# Tuning a minibinder against PolC

The target is a bacterial PolC-type DNA polymerase III, or possibly one domain of it, and the binder is a helical protein of 87 residues.

Target sequence: MNDTFVAIDFETADRYRDSACALAMVRVESGRIVHTEHRLIKPPRKSFEFTYIHNITWDMVASEPDFQELWPSMKNMLSGAGFIAAHNASFDRSVLNACCGKSDIKPPSIPFECTVALARKRWKLYPTKLPDVCRYLDIPLNHHEALSDAIACAKIVIAASGNVV

Starting design: NEEEEEERRRLLRELKRILRRYMRRLRRGEDEDEVFEDFARSLRRIPELDDDDIYYFIIQIAGPEEDMEEAFDEEKDDFMDYLGYPR

Predicted complex (target, then binder):
């Protein structure tokens, strides 16, 4: 079993899937967090509809690289990883695919693993929102911060494999 | 139990009704920003949804330009499980 994975979390600026404005990545090797990245992204439109959730504004991202400029460096985090983990993985997969499609970039071919599904299978947790799982596992969480959410996601996978978080 | 199943069905019907109204107003050519704001407001009135749930619903279910009703049918069980209303 490949014991290397990367947990991710996206934040989006507006109602469209290509509007990523933040990405965090947490690389785990052999049950240990070995590297983290957290980057702001300039989305394709200035309109922000979800600042009340994630506290990101246009002014914070206006001078940042866009997804096309940023992705080649960030995708190096995925080198040799067996899977990408995300809480509600279909959300993050859809955002990644839309951003890659808009940028004419081939998305990664490695599979996504959903920590909602994992937590349900492993601990029978219902509801299974990120704060609920973190409370159950005693994982610290600053919910709505991409890096904190991605670290929590990584720790859920580590805990599910029987390792100490 | 029957009470939880009734709650699940009621919530799904409400979500689908709100989504269908959003679709109809867009198809009629009403102002897209105004229609979206009213759609989001309708979701915020649902006491079972917090801001993260609404965010997910908007992006994942209401985001496809083609057929939001098809996206709803594909995603609804996973969404309801996430909310704590498993089948």
């Amino acid at each position: 079993m490949n014991d290397t994975f990367v947990a991710i979390d996206f934040e989006t600026a507006d109602r469209y899937r290509d509007s990523a404005c933040a990405l965090a990545m947490v690389r785990v090797e052999s049950g240990r967090i070995v590297h983290t990245e957290h980057r702001l992204i300039k989305p394709p439109r200035k309109s922000f509809e979800f600042t009340y959730i994630h506290n990101i504004t246009w002014d914070m991202v206006a001078s940042e690289p866009d997804f096309q400029e940023l992705w080649p460096s960030m995708k190096n985090m995925l080198s040799g990883a067996g899977f990408i983990a995300a809480h509600n993985a279909s959300f993050d997969r859809s955002v990644l695919n839309a951003c890659c499609g808009k940028s004419d970039i081939k998305p990664p071919s490695i599979p996504f693993e959903c920590t909602v599904a994992l937590a349900r299978k492993r601990w029978k947790l219902y509801p299974t929102k990120l704060p609920d799982v973190c409370r159950y596992l005693d994982i610290p969480l600053n919910h709505h911060e991409a890096l904190s959410d991605a670290i929590a996601c990584a720790k859920i996978v580590i805990a599910a494999s029987g390792n100490v978080v | 139990n029957e009470e939880e199943e009734e709650e699940r069905r009621r919530l799904l019907r409400e979500l689908k009704r709100i989504l269908r109204r959003y679709m109809r107003r867009l198809r009629r050519g009403e102002d897209e920003d105004e229609v979206f704001e009213d759609f989001a407001r309708s979701l915020r009135r649902i006491p079972e949804l917090d801001d993260d749930d609404i965010y997910y619903f908007i992006i994942q279910i209401a985001g496809p330009e083609e057929d939001m009703e098809e996206a709803f049918d594909e995603e609804k069980d996973d969404f309801m499980d996430y909310l704590g209303y498993p089948r």

All the structures and outcomes here are computed predictions, with nothing measured in the lab.

The binder docks mainly through helix 3, whose Y55, Y56, I58 and I59 cover a patch formed by the target's T12, R15, F50, N88 and F91. From helix 2, D33 and F36 meet target R15, while Y82 on helix 4 rests against target N88, V116 and K129.

Each mutant is built from and compared with the reference, the best design so far. Mutations always refer to the binder.

## D81A and G84P

What do an alanine in helix 4 and a proline in the following loop do? Predicted binding is about the same. A81 keeps the hydrogen bond to target R120, which uses the binder's backbone and needs no aspartate. P84 sits more snugly against target P127 than glycine does, but neither mutation is kept.

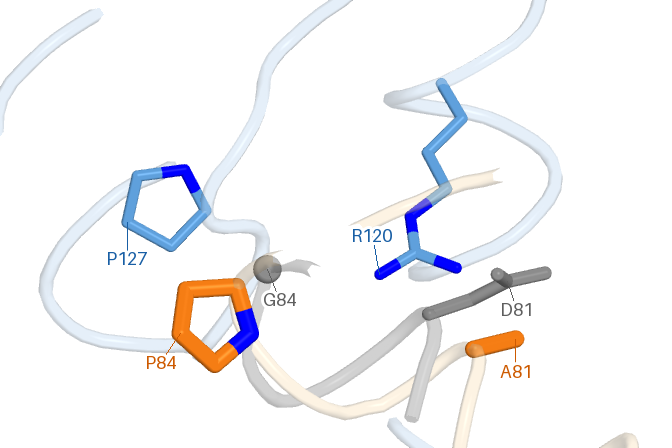
D81A and G84P near target R120 and P127, with old side chains in gray, new ones in orange and target residues in blue. Throughout, dashed lines are the polar contacts of just the one model drawn; the text follows the consensus of the predictions, so the two can differ.

## I59R and Y82P

How does the binder take arginine in helix 3 and proline in helix 4? This mutant is predicted to bind more weakly and is dropped. Of I59's contacts with target R15, R17, F50 and F91, arginine keeps only F91. P82 trades tyrosine's packing for a backbone hydrogen bond to target K129. The pose shifts, and binder Y55 loses its hydrogen bonds to target T12. Either mutation could be responsible.

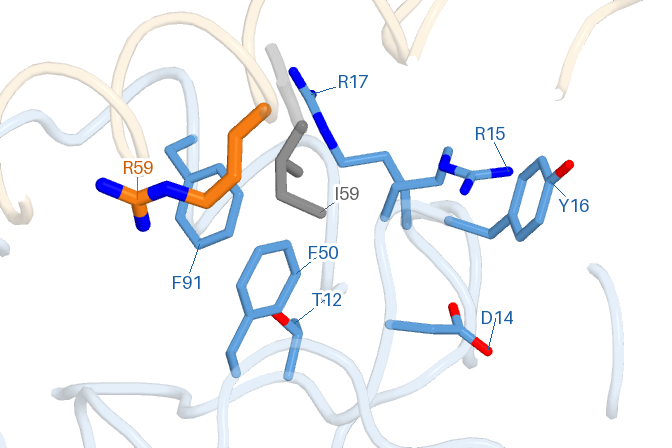
I59R with target R15, R17, F50 and F91.

## F36Q

What if glutamine replaces the phenylalanine on helix 2? The calculation disfavors it. F36 lies against target R15 and E49, whereas Q36 only grazes them, and binder D33 loses its salt bridge to R15. The flat ring probably gives those long side chains a surface that a flexible amide cannot.

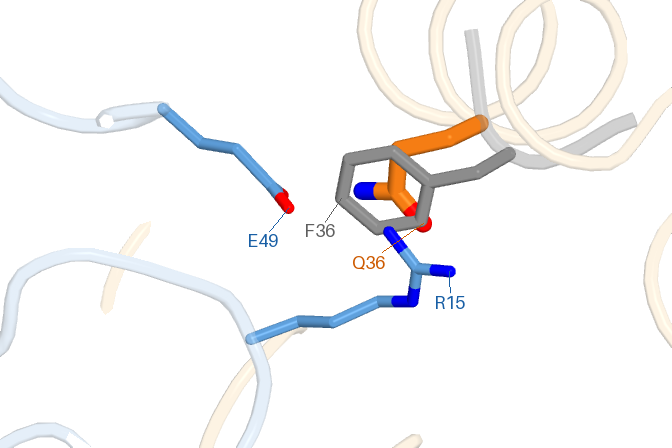
F36Q beside target R15 and E49.

## F36W and D78Q

And a larger ring there, together with glutamine in helix 4? The pair is predicted to bind more weakly. W36 still packs against target R15 and E49, and Q78 brushes target R120, where D78 had no lasting contact. Contacts shuffle along helix 3, perhaps to accommodate the extra bulk, though tryptophan's effect is not isolated.

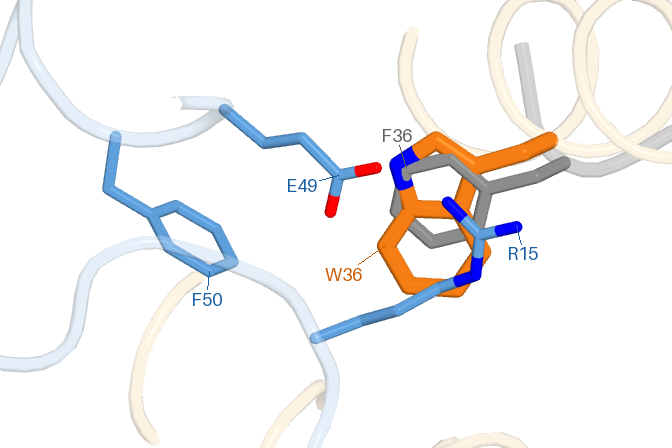
F36W with target R15, E49 and F50.

## E32V and D51S

What comes of valine in helix 2 and serine in helix 3? Weaker binding is predicted. Position 32 stays at the fringe of the interface, but S51 gives up most of D51's packing against target Y52 and I53, and binder Y56 slips off target F91. Lost packing is a plausible cause, although the valine may contribute.

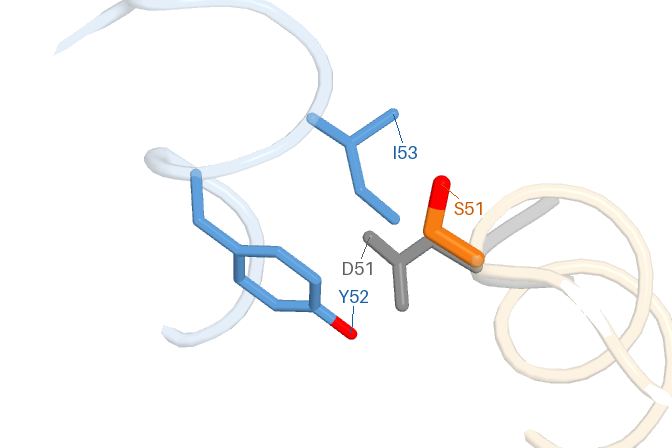
D51S next to target Y52 and I53.

## I61V

Does trimming a methyl group from helix 3 matter? The calculation sees little difference, so the reference stands. Neither isoleucine nor valine makes steady contact with the target here, and the loss of binder P64's packing on target R17 appears to cost little.

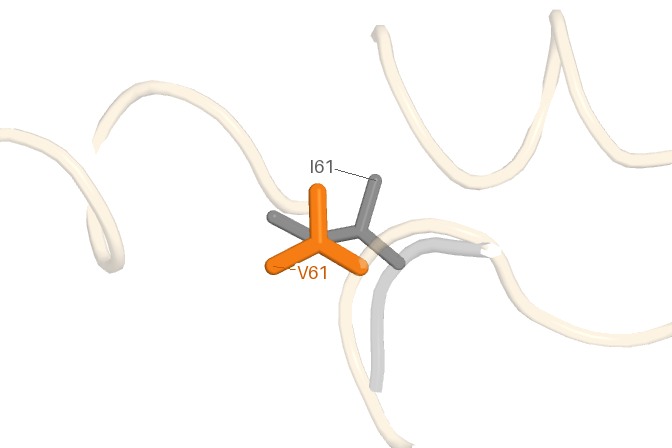
I61V, with no target residue close enough to draw.

## Y82W

How does tryptophan compare with tyrosine on helix 4? They come out about even, and Y82 stays. W82 keeps the packing against target V116 and K129 while losing N88. Either aromatic side chain seems able to cover this patch.

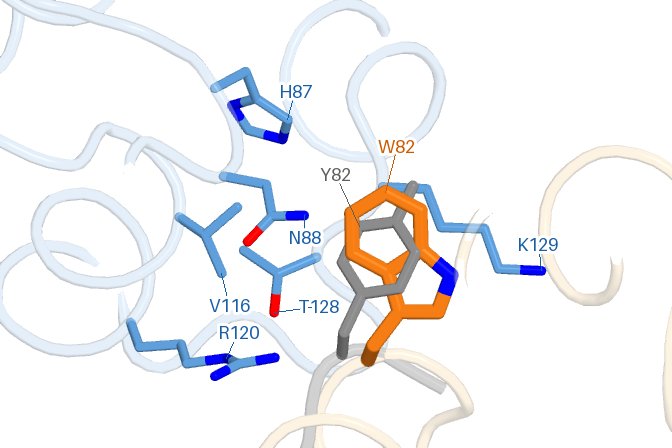
Y82W among target N88, V116, R120 and K129.

## F36K

What happens with a positive charge at position 36? This mutant is predicted to bind far more weakly. K36 forms a salt bridge with target E49, but also brings its charge close to target R15, which loses its salt bridge to binder D33. Repulsion, added to the loss of the ring, probably outweighs the new ion pair.

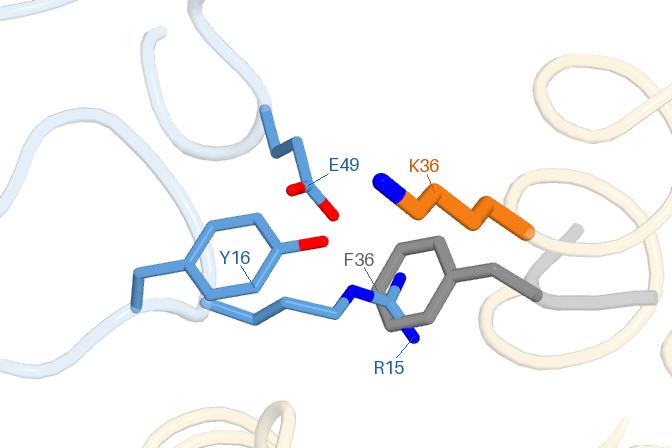
F36K with target R15, Y16 and E49.

## F36H

Can histidine stand in for phenylalanine? It is disfavored by the calculation. H36 packs against target R15 but no longer against E49, and a new salt bridge from binder E32 to R15 does not compensate. The smaller, more polar ring seems to cover too little.

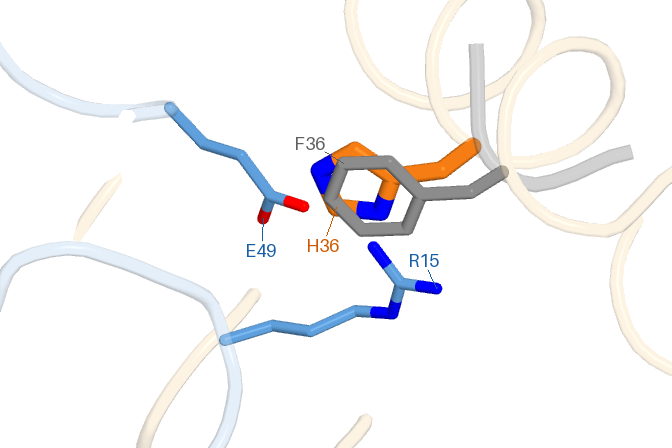
F36H beside target R15 and E49.

## I59R and P64Y

What if arginine at 59 comes with tyrosine in the loop after helix 3? Predicted binding hardly moves, and the reference is unchanged. R59 again leaves target R15 and F50, but keeps F91 and the backbone bond to R17, and adds a hydrogen bond to target F10's backbone. Y64 loses proline's contact with R17, while binder D78 gains a salt bridge to target R120. Gains may offset losses, so arginine can be tolerated in some company.

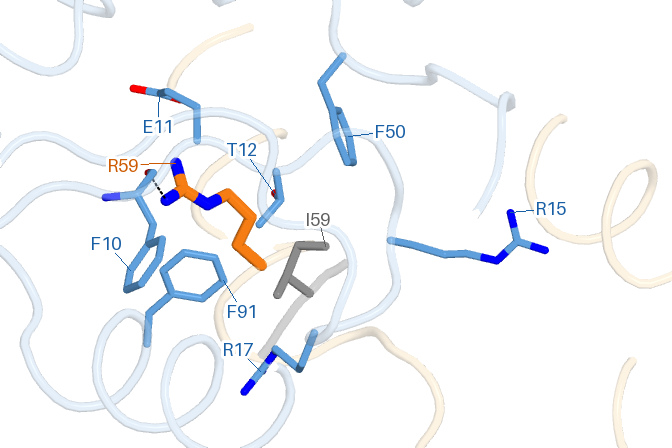
I59R with target F10, R15, R17, F50 and F91.

## E32Q and D33N

What is the effect of turning two helix 2 acids into amides? The calculation is indifferent, and the acids stay. N33 replaces the salt bridge to target R15 with a hydrogen bond, while Q32 remains peripheral. A neutral polar partner appears sufficient for this arginine.

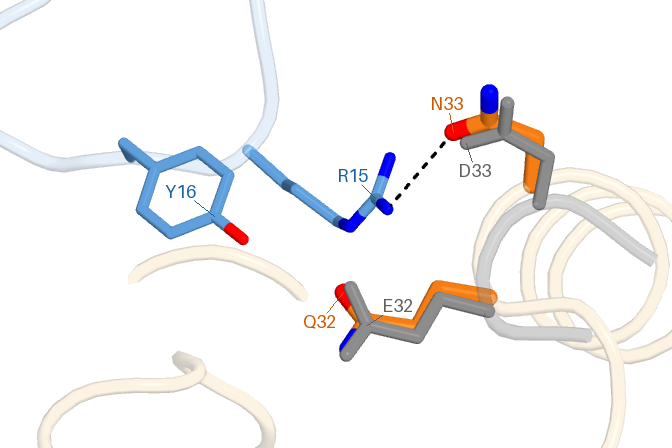
E32Q and D33N near target R15 and Y16.

## Y56P

What does a proline do within helix 3? Modelled binding stays roughly level, although proline often strains helices, and it is not adopted. P56 keeps tyrosine's packing on target F91 but loses N88 and S90. Binder Q60 picks up N88 and F91, which may make up the difference.

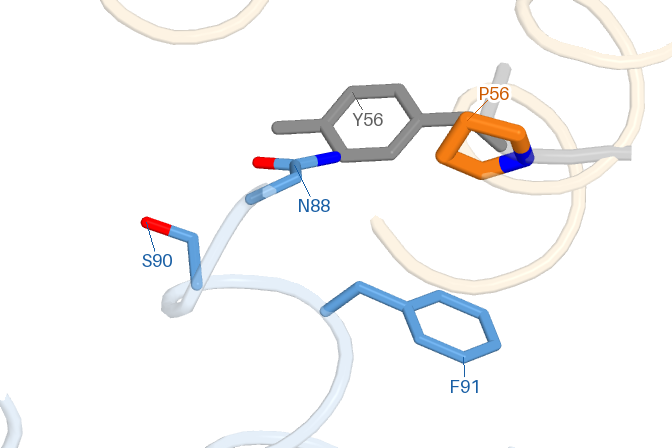
Y56P with target N88, S90 and F91.

## Y55N

How about asparagine in place of the central tyrosine of helix 3? This mutant is predicted to bind more tightly and becomes the reference. N55 still hydrogen-bonds to target T12 and packs against F50, I53 and F91, while giving up the packing on T12 and the bond to its backbone. The contacts alone do not explain the gain, though a compact side chain may fit this partly polar site more easily.

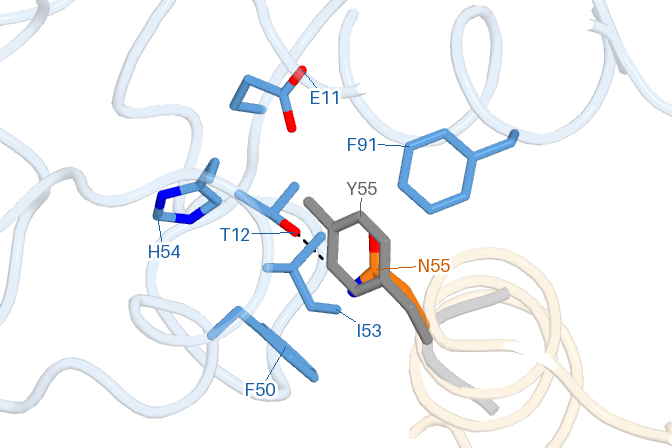
Y55N among target T12, F50, I53 and F91.

## D52T

With N55 in place, what does threonine do near the start of helix 3? The calculation favors it, and it joins the reference. D52 hydrogen-bonds to target H143 and H144, whereas T52 bonds only to H144 and packs against it. Elsewhere, binder I59 gains target T12, and binder Q60 moves from target S94 to N88 and F91. The benefit may come from this resettling or from shedding a charge.

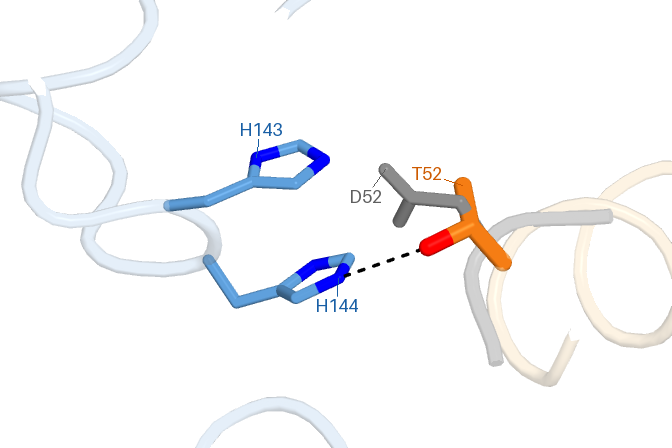
D52T next to target H143 and H144.

## K16R and A62H

What about arginine in helix 1 with histidine just past helix 3? Tighter binding is predicted, and both mutations are carried forward. Binder position 16 has no steady target contact either way. H62, however, packs against target R15 and Y16, which alanine does not reach, and binder Y82 gains packing on target V116. The histidine is the likelier contributor, but the two are never tested apart.

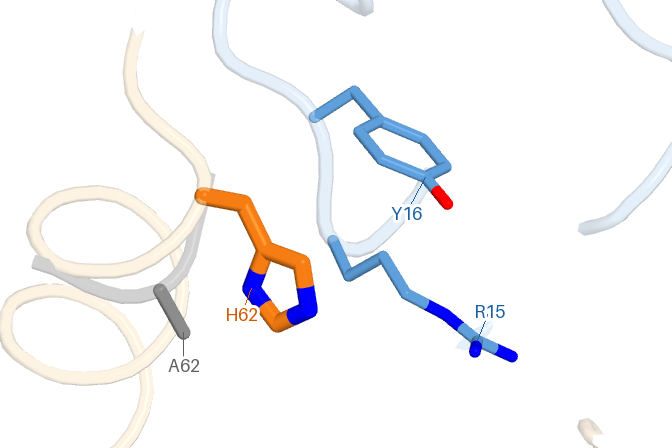
A62H beside target R15 and Y16.

## The resulting design

The best design combines Y55N, D52T, K16R and A62H. It is predicted to bind far more tightly than the start, with a confidently modelled interface.

Final sequence: NEEEEEERRRLLRELRRILRRYMRRLRRGEDEDEVFEDFARSLRRIPELDDTDINYFIIQIHGPEEDMEEAFDEEKDDFMDYLGYPR

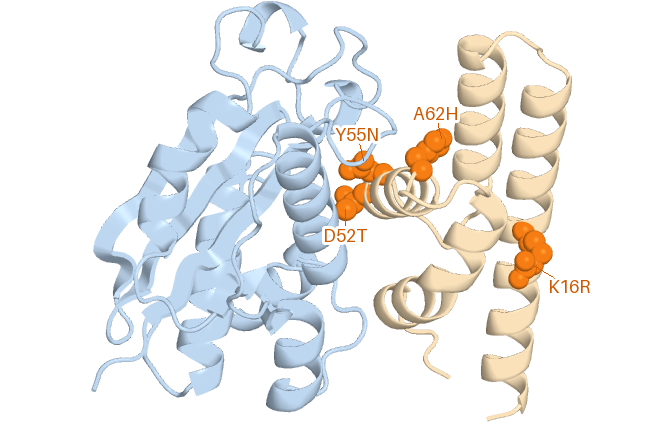
The final complex, with the target in pale blue, the binder in pale orange and the changed side chains as orange spheres.

## What this target wants

The predictions favor a binder that surrounds target R15 and covers the nearby F50 and F91. Phenylalanine is preferred at binder position 36, with an acid or amide at 33. Isoleucines at 58 and 59 supply hydrophobic packing, and histidine at 62 probably helps by extending it to target Y16.

On helix 3, the calculation prefers asparagine to tyrosine at 55, facing target T12, and threonine to aspartate at 52, although T52 is not among the final design's steady contacts. Binder D51 packs against target Y52 and I53, while binder D50 and D53 pair with target K129. A large aromatic at 82 suits target V116 and K129.

Above all, the predictions argue against lysine at 36, beside target R15, and they also disfavor glutamine and histidine there. Tryptophan at 36, serine at 51 and proline at 82 deserve caution, though each loses only as part of a pair.